# Minibinder edits against a Nostocales PAS domain S-box protein

Target, a PAS domain S-box protein from Nostocales: MTHYIDEILNTAPCGFLSFTDDGTIVMVNATLLELLGQELDELWGKKIELILPIASRIFYQTHFFPLLKMHGKAEEIYFSLKSKQGNHIPVLVNGMRREKAGSFINECIFIPIHQRIQYEDEILKAKKVAEAATIAQKQADKALYCAKEQGRNQSVIFSY

Starting binder: EIRELIRLIRRLERALEEKKSKEEIVKIIEKIMKVSKKLNPDDPELYEENEKVFKDIIKELLK

The predicted pose of the binder on its target:
Amino acid sequence: MTHYIDEILNTAPCGFLSFTDDGTIVMVNATLLELLGQELDELWGKKIELILPIASRIFYQTHFFPLLKMHGKAEEIYFSLKSKQGNHIPVLVNGMRREKAGSFINECIFIPIHQRIQYEDEILKAKKVAEAATIAQKQADKALYCAKEQGRNQSVIFSY
Amino acid sequence: EIRELIRLIRRLERALEEKKSKEEIVKIIEKIMKVSKKLNPDDPELYEENEKVFKDIIKELLK
Repeated sequence: MTHYIDEILNTAPCGFLSFTDDGTIVMVNATLLELLGQELDELWGKKIELILPIASRIFYQTHFFPLLKMHGKAEEIYFSLKSKQGNHIPVLVNGMRREKAGSFINECIFIPIHQRIQYEDEILKAKKVAEAATIAQKQADKALYCAKEQGRNQSVIFSY
Repeated sequence: EIRELIRLIRRLERALEEKKSKEEIVKIIEKIMKVSKKLNPDDPELYEENEKVFKDIIKELLK
């Protein structure tokens, strides 16, 4: 059987990794290597834990791998990966468990999502600011209405 | 339960980033272990692997 790395897969805009059930990496595409700042020989044959921060290792063990083992797939899972330099890289992961020649291979796609998370935080902050401004506008309108009912004039405007 | 697991994982991430005490971090990991056991009660191989991984991580953190 000829081993062939698809050129499209190797340079796809997402990271790709396959590993055995004991966590041994058996394929990595160039996109994932570049994202992690790693060389192929630094990851091939090594354990997947090498690219996982501590919290991600626990999440892998408690949720991600059980989904693969029991359901054959894990979809839209949020991880952080760890680069060679120790930087945490947030990713969205889709994984599929496949049987090949009487053994199992787990195949994963990684999509960096840092900018998307940042945008969602900015949108939430903008909503909070807009809500506070709306409340302040309603309170100002209420005070103006009350002053008008009580016959207060606009003498304050000349103090500026 | 899966929502609780995700909440605890995020809490662990923050605790590690903020360099909380090793005792606080271990307590979060122990809560994660309890929730994880509820999610996969009938797979003894997975349970044994989870316990081994948690022990190794706690040992690494206490070093």

All structures and binding effects described here are inferred by computation, not observed in experiments.

## Glu13→Asp and Asn40→Asp

Binder Glu13, in helix 1, rests against target Ala55, while the loop residue Asn40 grazes target Thr62, Pro66 and Met70. The candidate's predicted affinity is lower than that of the starting design, which remains the running best. It has no reliable modelled pose, so contacts cannot explain the decline.

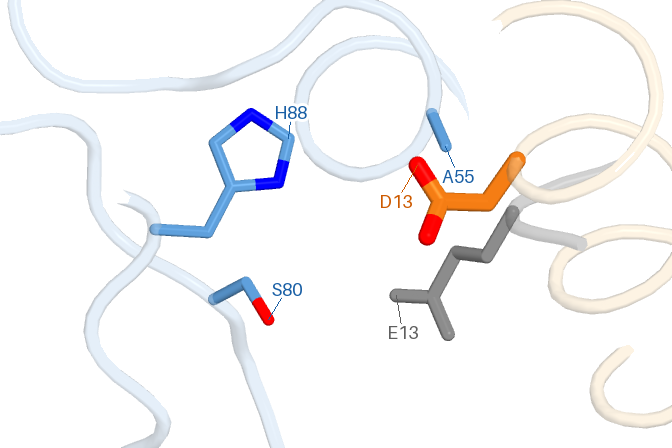
Glu13→Asp near target Ala55, Ser80 and His88, with the old side chain gray, the new one orange and target residues blue. Each close-up shows one of several predicted models, with close polar atoms joined by dashes; the text counts only contacts that most of the models share.

## Arg3→Pro and Ile6→Leu

In binder helix 1, Arg3 makes no lasting target contact and Ile6 lies against target Phe59. Predicted affinity goes up, and this candidate becomes the running best. Pro3 also stays clear of the target, and Leu6 keeps the Phe59 contact. Leucine generally suits helices better than isoleucine, but the contacts do not explain the gain.

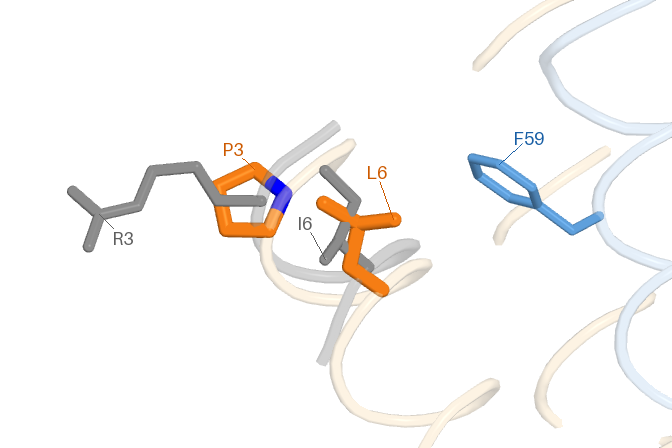
Ile6→Leu and Arg3→Pro, shown with target Phe59.

## Ile9→Leu and Asn50→Ser

Binder Ile9 packs against target Ile58 and Phe59, and Asn50, in helix 3, hydrogen-bonds to target Gln61. The edits yield a binder predicted to grip less firmly than the running best, and are dropped. In a different pose, Leu9 meets target Ala55, Phe59 and Phe79, while Ser50 bonds to the target Thr62 backbone. Losing the Ile58 contact or the Gln61 bond may be responsible.

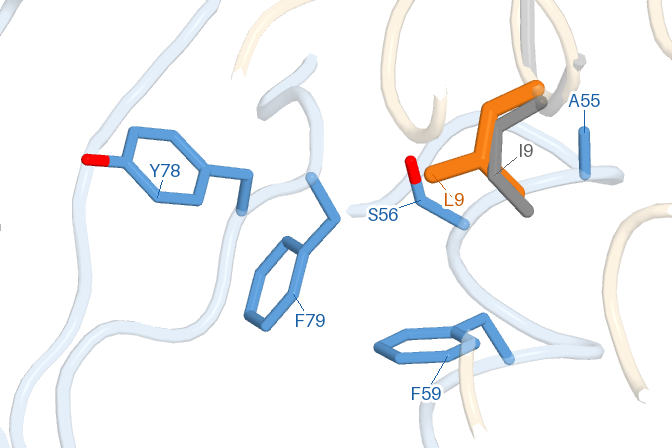
Ile9→Leu near target Ala55, Phe59 and Phe79, with the old binder laid onto the new pose.

## Leu16→Glu and Leu39→Val

Binder Leu16, in helix 1, contacts target Ile54, and Leu39, in helix 2, only brushes target Thr62. Computed affinity is higher than the running best's, and both edits are carried forward. The pose shifts and Val39 sits clear of the target. Glu16 packs against target Pro53, Ile54 and His88 and hydrogen-bonds to the backbone of Ile54 and Ala55. Backbone amides at the start of a helix are good partners for a carboxylate, which plausibly explains the gain, although Glu16 is not tested alone.

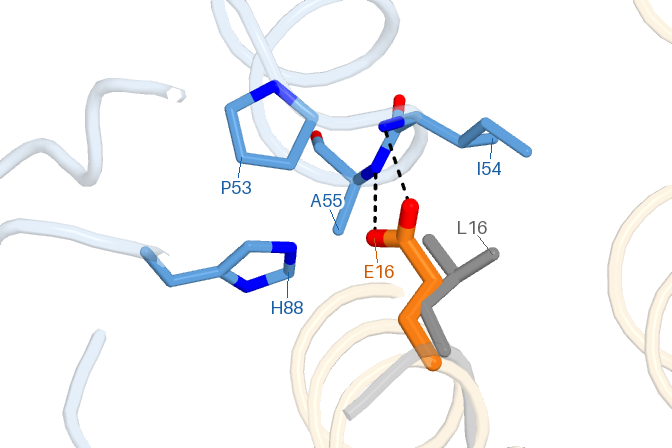
Leu16→Glu near target Pro53, Ile54, Ala55 and His88, with the old binder laid onto the new pose.

## Ile9→Leu and Asn50→Leu

Binder Ile9 now touches target Ala55, Ile58, Phe59 and Phe158, and Asn50 still bonds to target Gln61. Predicted affinity drops sharply, so the running best stands. The pose shifts, Leu9 loses target Phe158, and Leu50 rests on target Thr62. Leucine's side chain cannot hydrogen-bond, so the lost Gln61 bond is a possible cause, alongside altered packing at position 9.

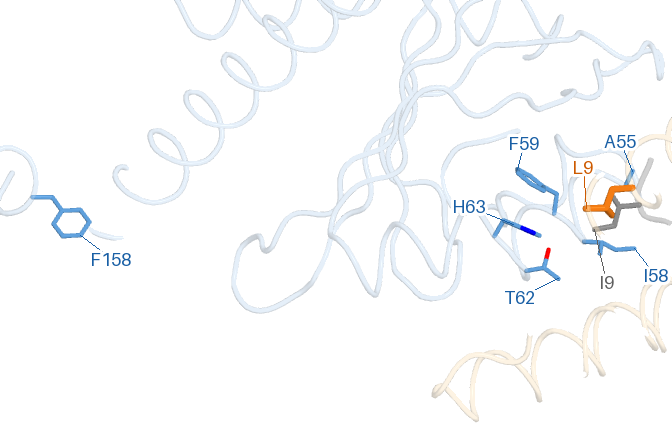
Ile9→Leu among target Ala55, Ile58, Phe59 and Phe158.

## Leu5→Lys and Phe54→Tyr

Binder Leu5, in helix 1, leans on target His63, and Phe54, in helix 3, covers target Ile58 and Thr62. The modelled grip is weaker than the running best's, and neither edit is kept. Lys5 bonds to target Thr62, and Tyr54 retains only Ile58. As the pose shifts, binder Ile9 leaves Ile58 and Asn50 loses its Gln61 bond. The added polar groups may disturb a largely nonpolar patch.

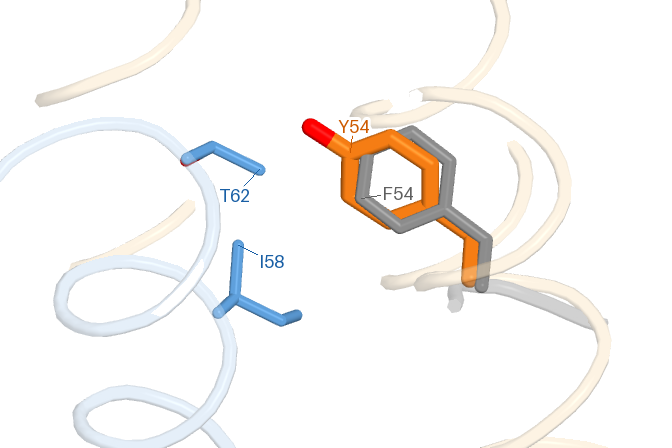
Phe54→Tyr beside target Ile58 and Thr62, with the old binder laid onto the new pose.

## Ile57→Thr and Leu61→Tyr

In binder helix 3, Ile57 contacts target Ile54, Arg57 and Ile58, and Leu61 contacts Ile54. The candidate's affinity appears far lower than the running best's in the prediction, and it is discarded. Thr57 reaches only target Ile58, while Tyr61 stays on Ile54 in a shifted pose. Threonine probably offers too little nonpolar surface, and tyrosine may be too bulky.

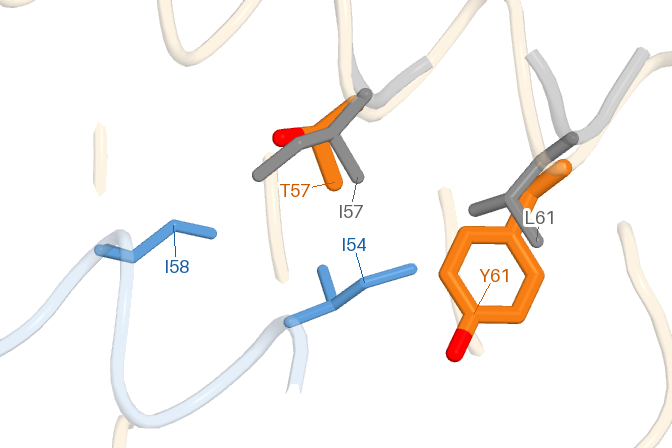
Ile57→Thr and Leu61→Tyr near target Ile54 and Ile58, with the old binder laid onto the new pose.

## Glu13→Met and Leu61→Trp

Binder Glu13 touches target Ala55 and Tyr160 and hydrogen-bonds to target Ser80, while Leu61 sits on target Ile54. Computed affinity falls steeply, leaving the running best unchanged. Met13 keeps only Ala55, and Trp61 finds no partner beyond Ile54. The candidate seems to sacrifice a polar anchor while adding unproductive bulk.

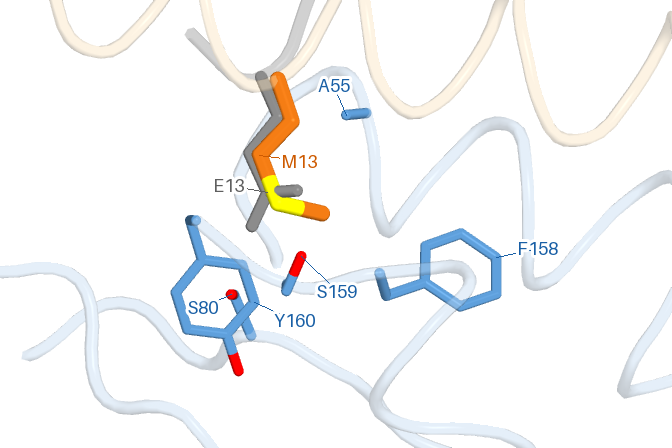
Glu13→Met near target Ala55, Ser80 and Tyr160.

## Glu49→Pro and Leu61→Tyr

In binder helix 3, Glu49 skims target Gln61 and Leu61 meets target Ile54. This pair is predicted to grip far less firmly than the running best and is rejected. Pro49 has no stable target contact, and Tyr61 remains on Ile54. The pose moves, separating binder Asn50 from Gln61 and Ile57 from Ile54. Proline may distort the helix, and tyrosine may again crowd its end.

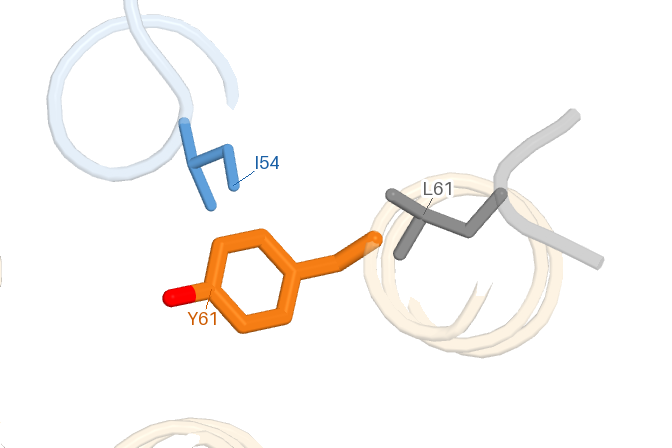
Leu61→Tyr beside target Ile54.

## Arg10→Tyr and Asp43→Leu

Binder Arg10, in helix 1, contacts target Ser159, while the loop residue Asp43 has no regular partner on the target. Modelled affinity is lower than the running best's, so the edits are dropped. In the shifted pose, Tyr10 loses contact and Leu43 only grazes target Met70. Both probably leave nonpolar surface exposed for little return.

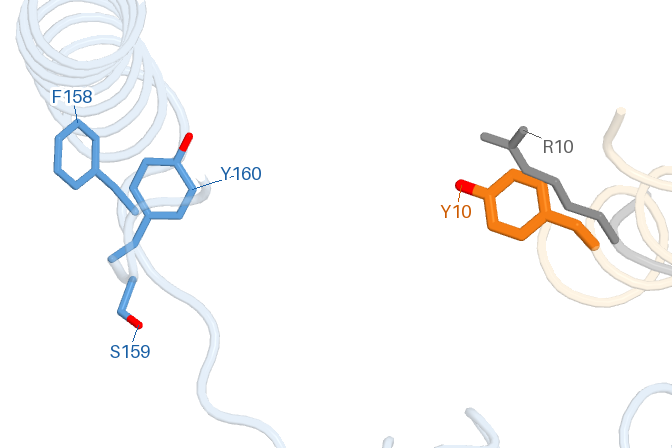
Arg10→Tyr near target Phe158, Ser159 and Tyr160.

## Glu16→Ser and Ile57→Thr

Binder Glu16 bonds to the backbone of target Ile54 and Ala55, and Ile57 packs against target Ile54, Arg57 and Ile58. Predicted affinity is sharply down, and the running best is retained. The pose shifts, Ser16 loses steady contact, and Thr57 only brushes Ile54 and Ile58. Both side chains appear too short, though their effects cannot be separated.

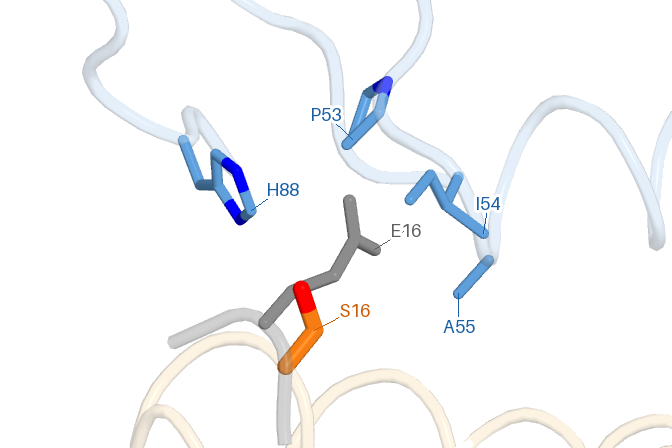
Glu16→Ser near target Pro53, Ile54, Ala55 and His88.

## Val53→His and Leu61→Met

In binder helix 3, Val53 rests on target Gln61 and Leu61 on target Ile54. The resulting binder has a much weaker computed grip than the running best and is set aside. His53 keeps Gln61 and bonds to the target Arg57 backbone, while Met61 keeps Ile54. However, the shifted pose takes binder Ile57 off target Ile54 and Arg57, which may outweigh the new bond.

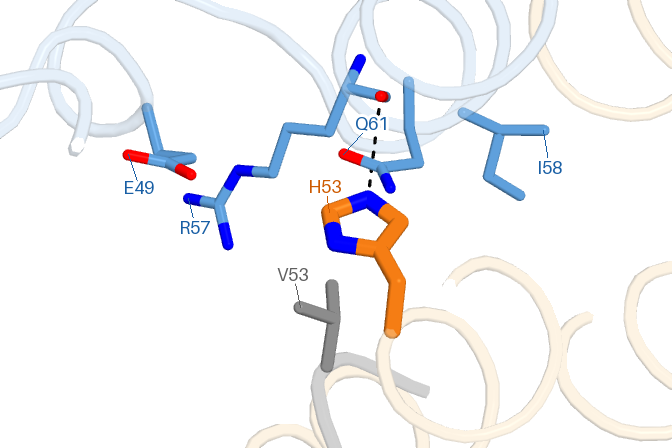
Val53→His near target Arg57, Ile58 and Gln61.

## Glu13→Asp and Glu49→Arg

Binder Glu13 bonds to target Ser80 and touches Ala55 and Tyr160, while Glu49 lightly contacts target Gln61. Affinity is predicted to be lower than the running best's, and neither edit is adopted. Arg49 makes no steady contact. Asp13 keeps the Ser80 bond and engages target His88, but binder Glu16 loses its bond to Ala55 and Ile9 leaves Ile58. The shorter acid may pull helix 1 out of position.

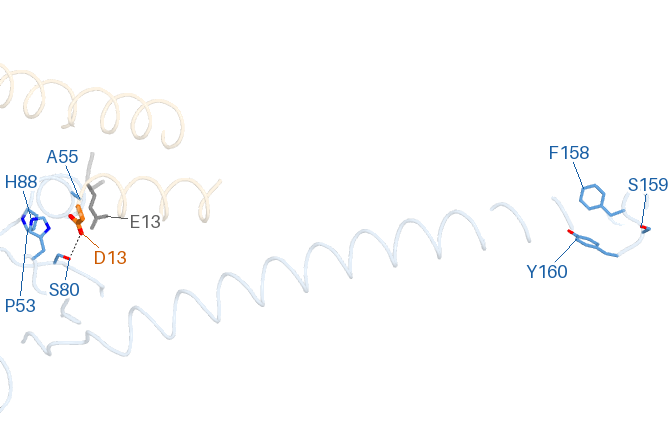
Glu13→Asp near target Ala55, Ser80, His88 and Tyr160.

## Ile29→Lys and Val53→Asn

Binder Ile29, in helix 2, packs against target Ile58, and Val53 against target Gln61. Computed affinity declines steeply, and the running best holds. No dependable pose emerges, so any explanation is tentative. A charge beside Ile58 could be costly, and either polar replacement could weaken the binder's own packing.

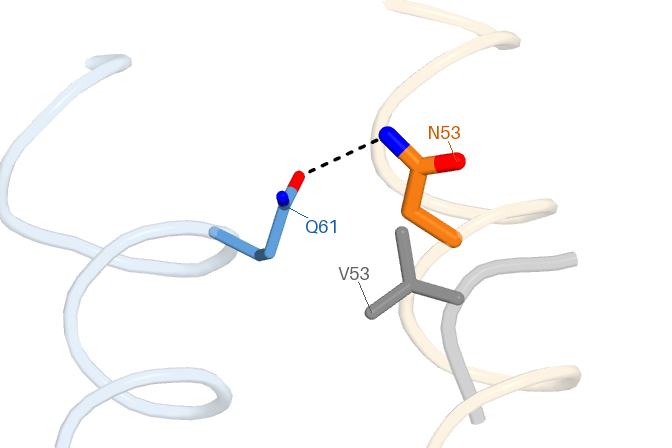
Val53→Asn beside target Gln61.

## Glu17→Met and Asn50→Leu

Binder Glu17, in helix 1, grazes target His88 and Tyr160, and Asn50 bonds to target Gln61. The edits give a looser predicted grip than the running best and are not kept. Met17 packs against His88 and Leu50 against Gln61 and Thr62, while the pose shifts and binder Phe54 loses Thr62. The new packing apparently does not make up for the lost bond and contact.

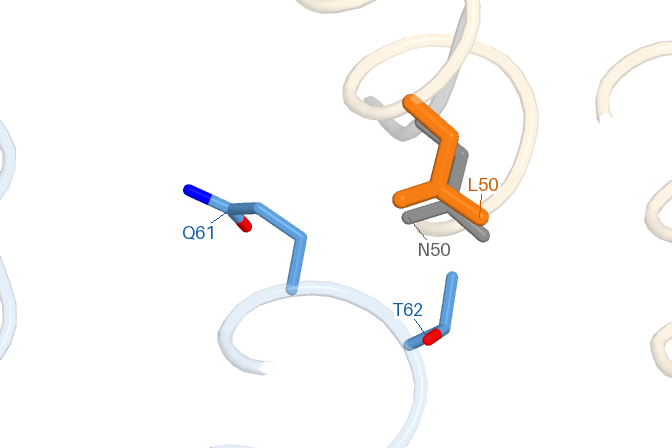
Asn50→Leu near target Gln61 and Thr62.

## Val53→Phe and Leu61→Val

Binder Val53 touches only target Gln61, and Leu61 lies against target Ile54. Predicted affinity is higher than the running best's, and both edits are carried forward. Phe53 spreads across target Arg57, Ile58 and Gln61, while Val61 just skims Ile54. The pose shifts, and binder Glu17 gains a bond to target His88. The nonpolar ring may cover this surface better than valine, histidine or asparagine, and the smaller Val61 may relieve crowding, but neither edit is isolated.

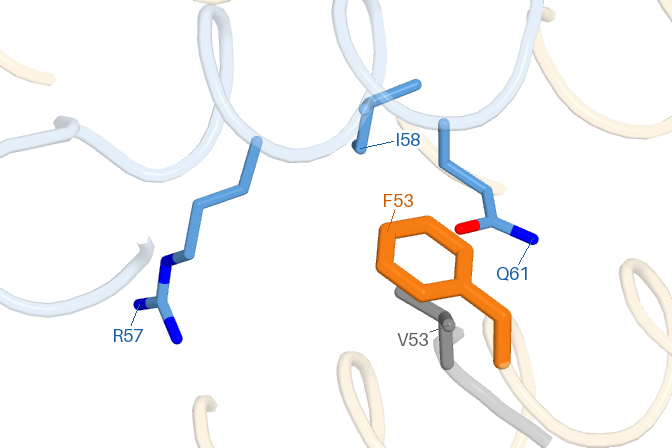
Val53→Phe against target Arg57, Ile58 and Gln61.

## What the predictions favor

The best design overall carries Arg3→Pro, Ile6→Leu, Leu16→Glu, Leu39→Val, Val53→Phe and Leu61→Val. It is predicted to bind far better than the starting design, with a confidently modelled interface.

Final binder: EIPELLRLIRRLERAEEEKKSKEEIVKIIEKIMKVSKKVNPDDPELYEENEKFFKDIIKEVLK

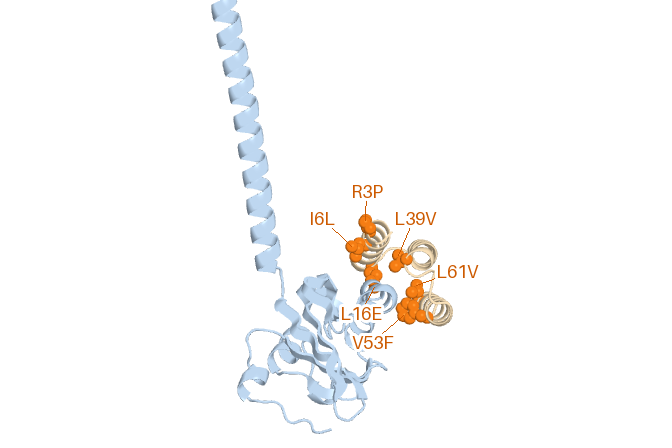
The whole final complex, with the target pale blue, the binder pale orange and side chains that differ from the start as orange spheres.

The predictions favor nonpolar coverage of the target's helical patch at Ile54, Ala55, Ile58 and Phe59. Binder Leu6, Ile9, Leu12, Ile29, Phe53, Phe54 and Ile57 supply it, with Ile58 at the center. Binder Ile2 and Ser36 extend the contact to target His63 and Thr62.

Around this patch, the models favor polar side chains of the appropriate length. Binder Glu16 bonds to the backbone of target Ile54 and Ala55, while Glu13 and Glu17 reach the target's strand residues Ser80 and His88. Binder Asn50 bonds to target Gln61, and Glu60 forms a salt bridge with target Arg57.

Because the edits come in pairs, the cautions are provisional. The predictions disfavor polar replacements at binder positions 29, 53, 54 and 57, leucine at 9, proline within helix 3, and tyrosine, tryptophan or methionine at 61. They also argue against shortening binder Glu13 or Glu16, or giving up the hydrogen bonds of Glu13 and Asn50 for nonpolar contact.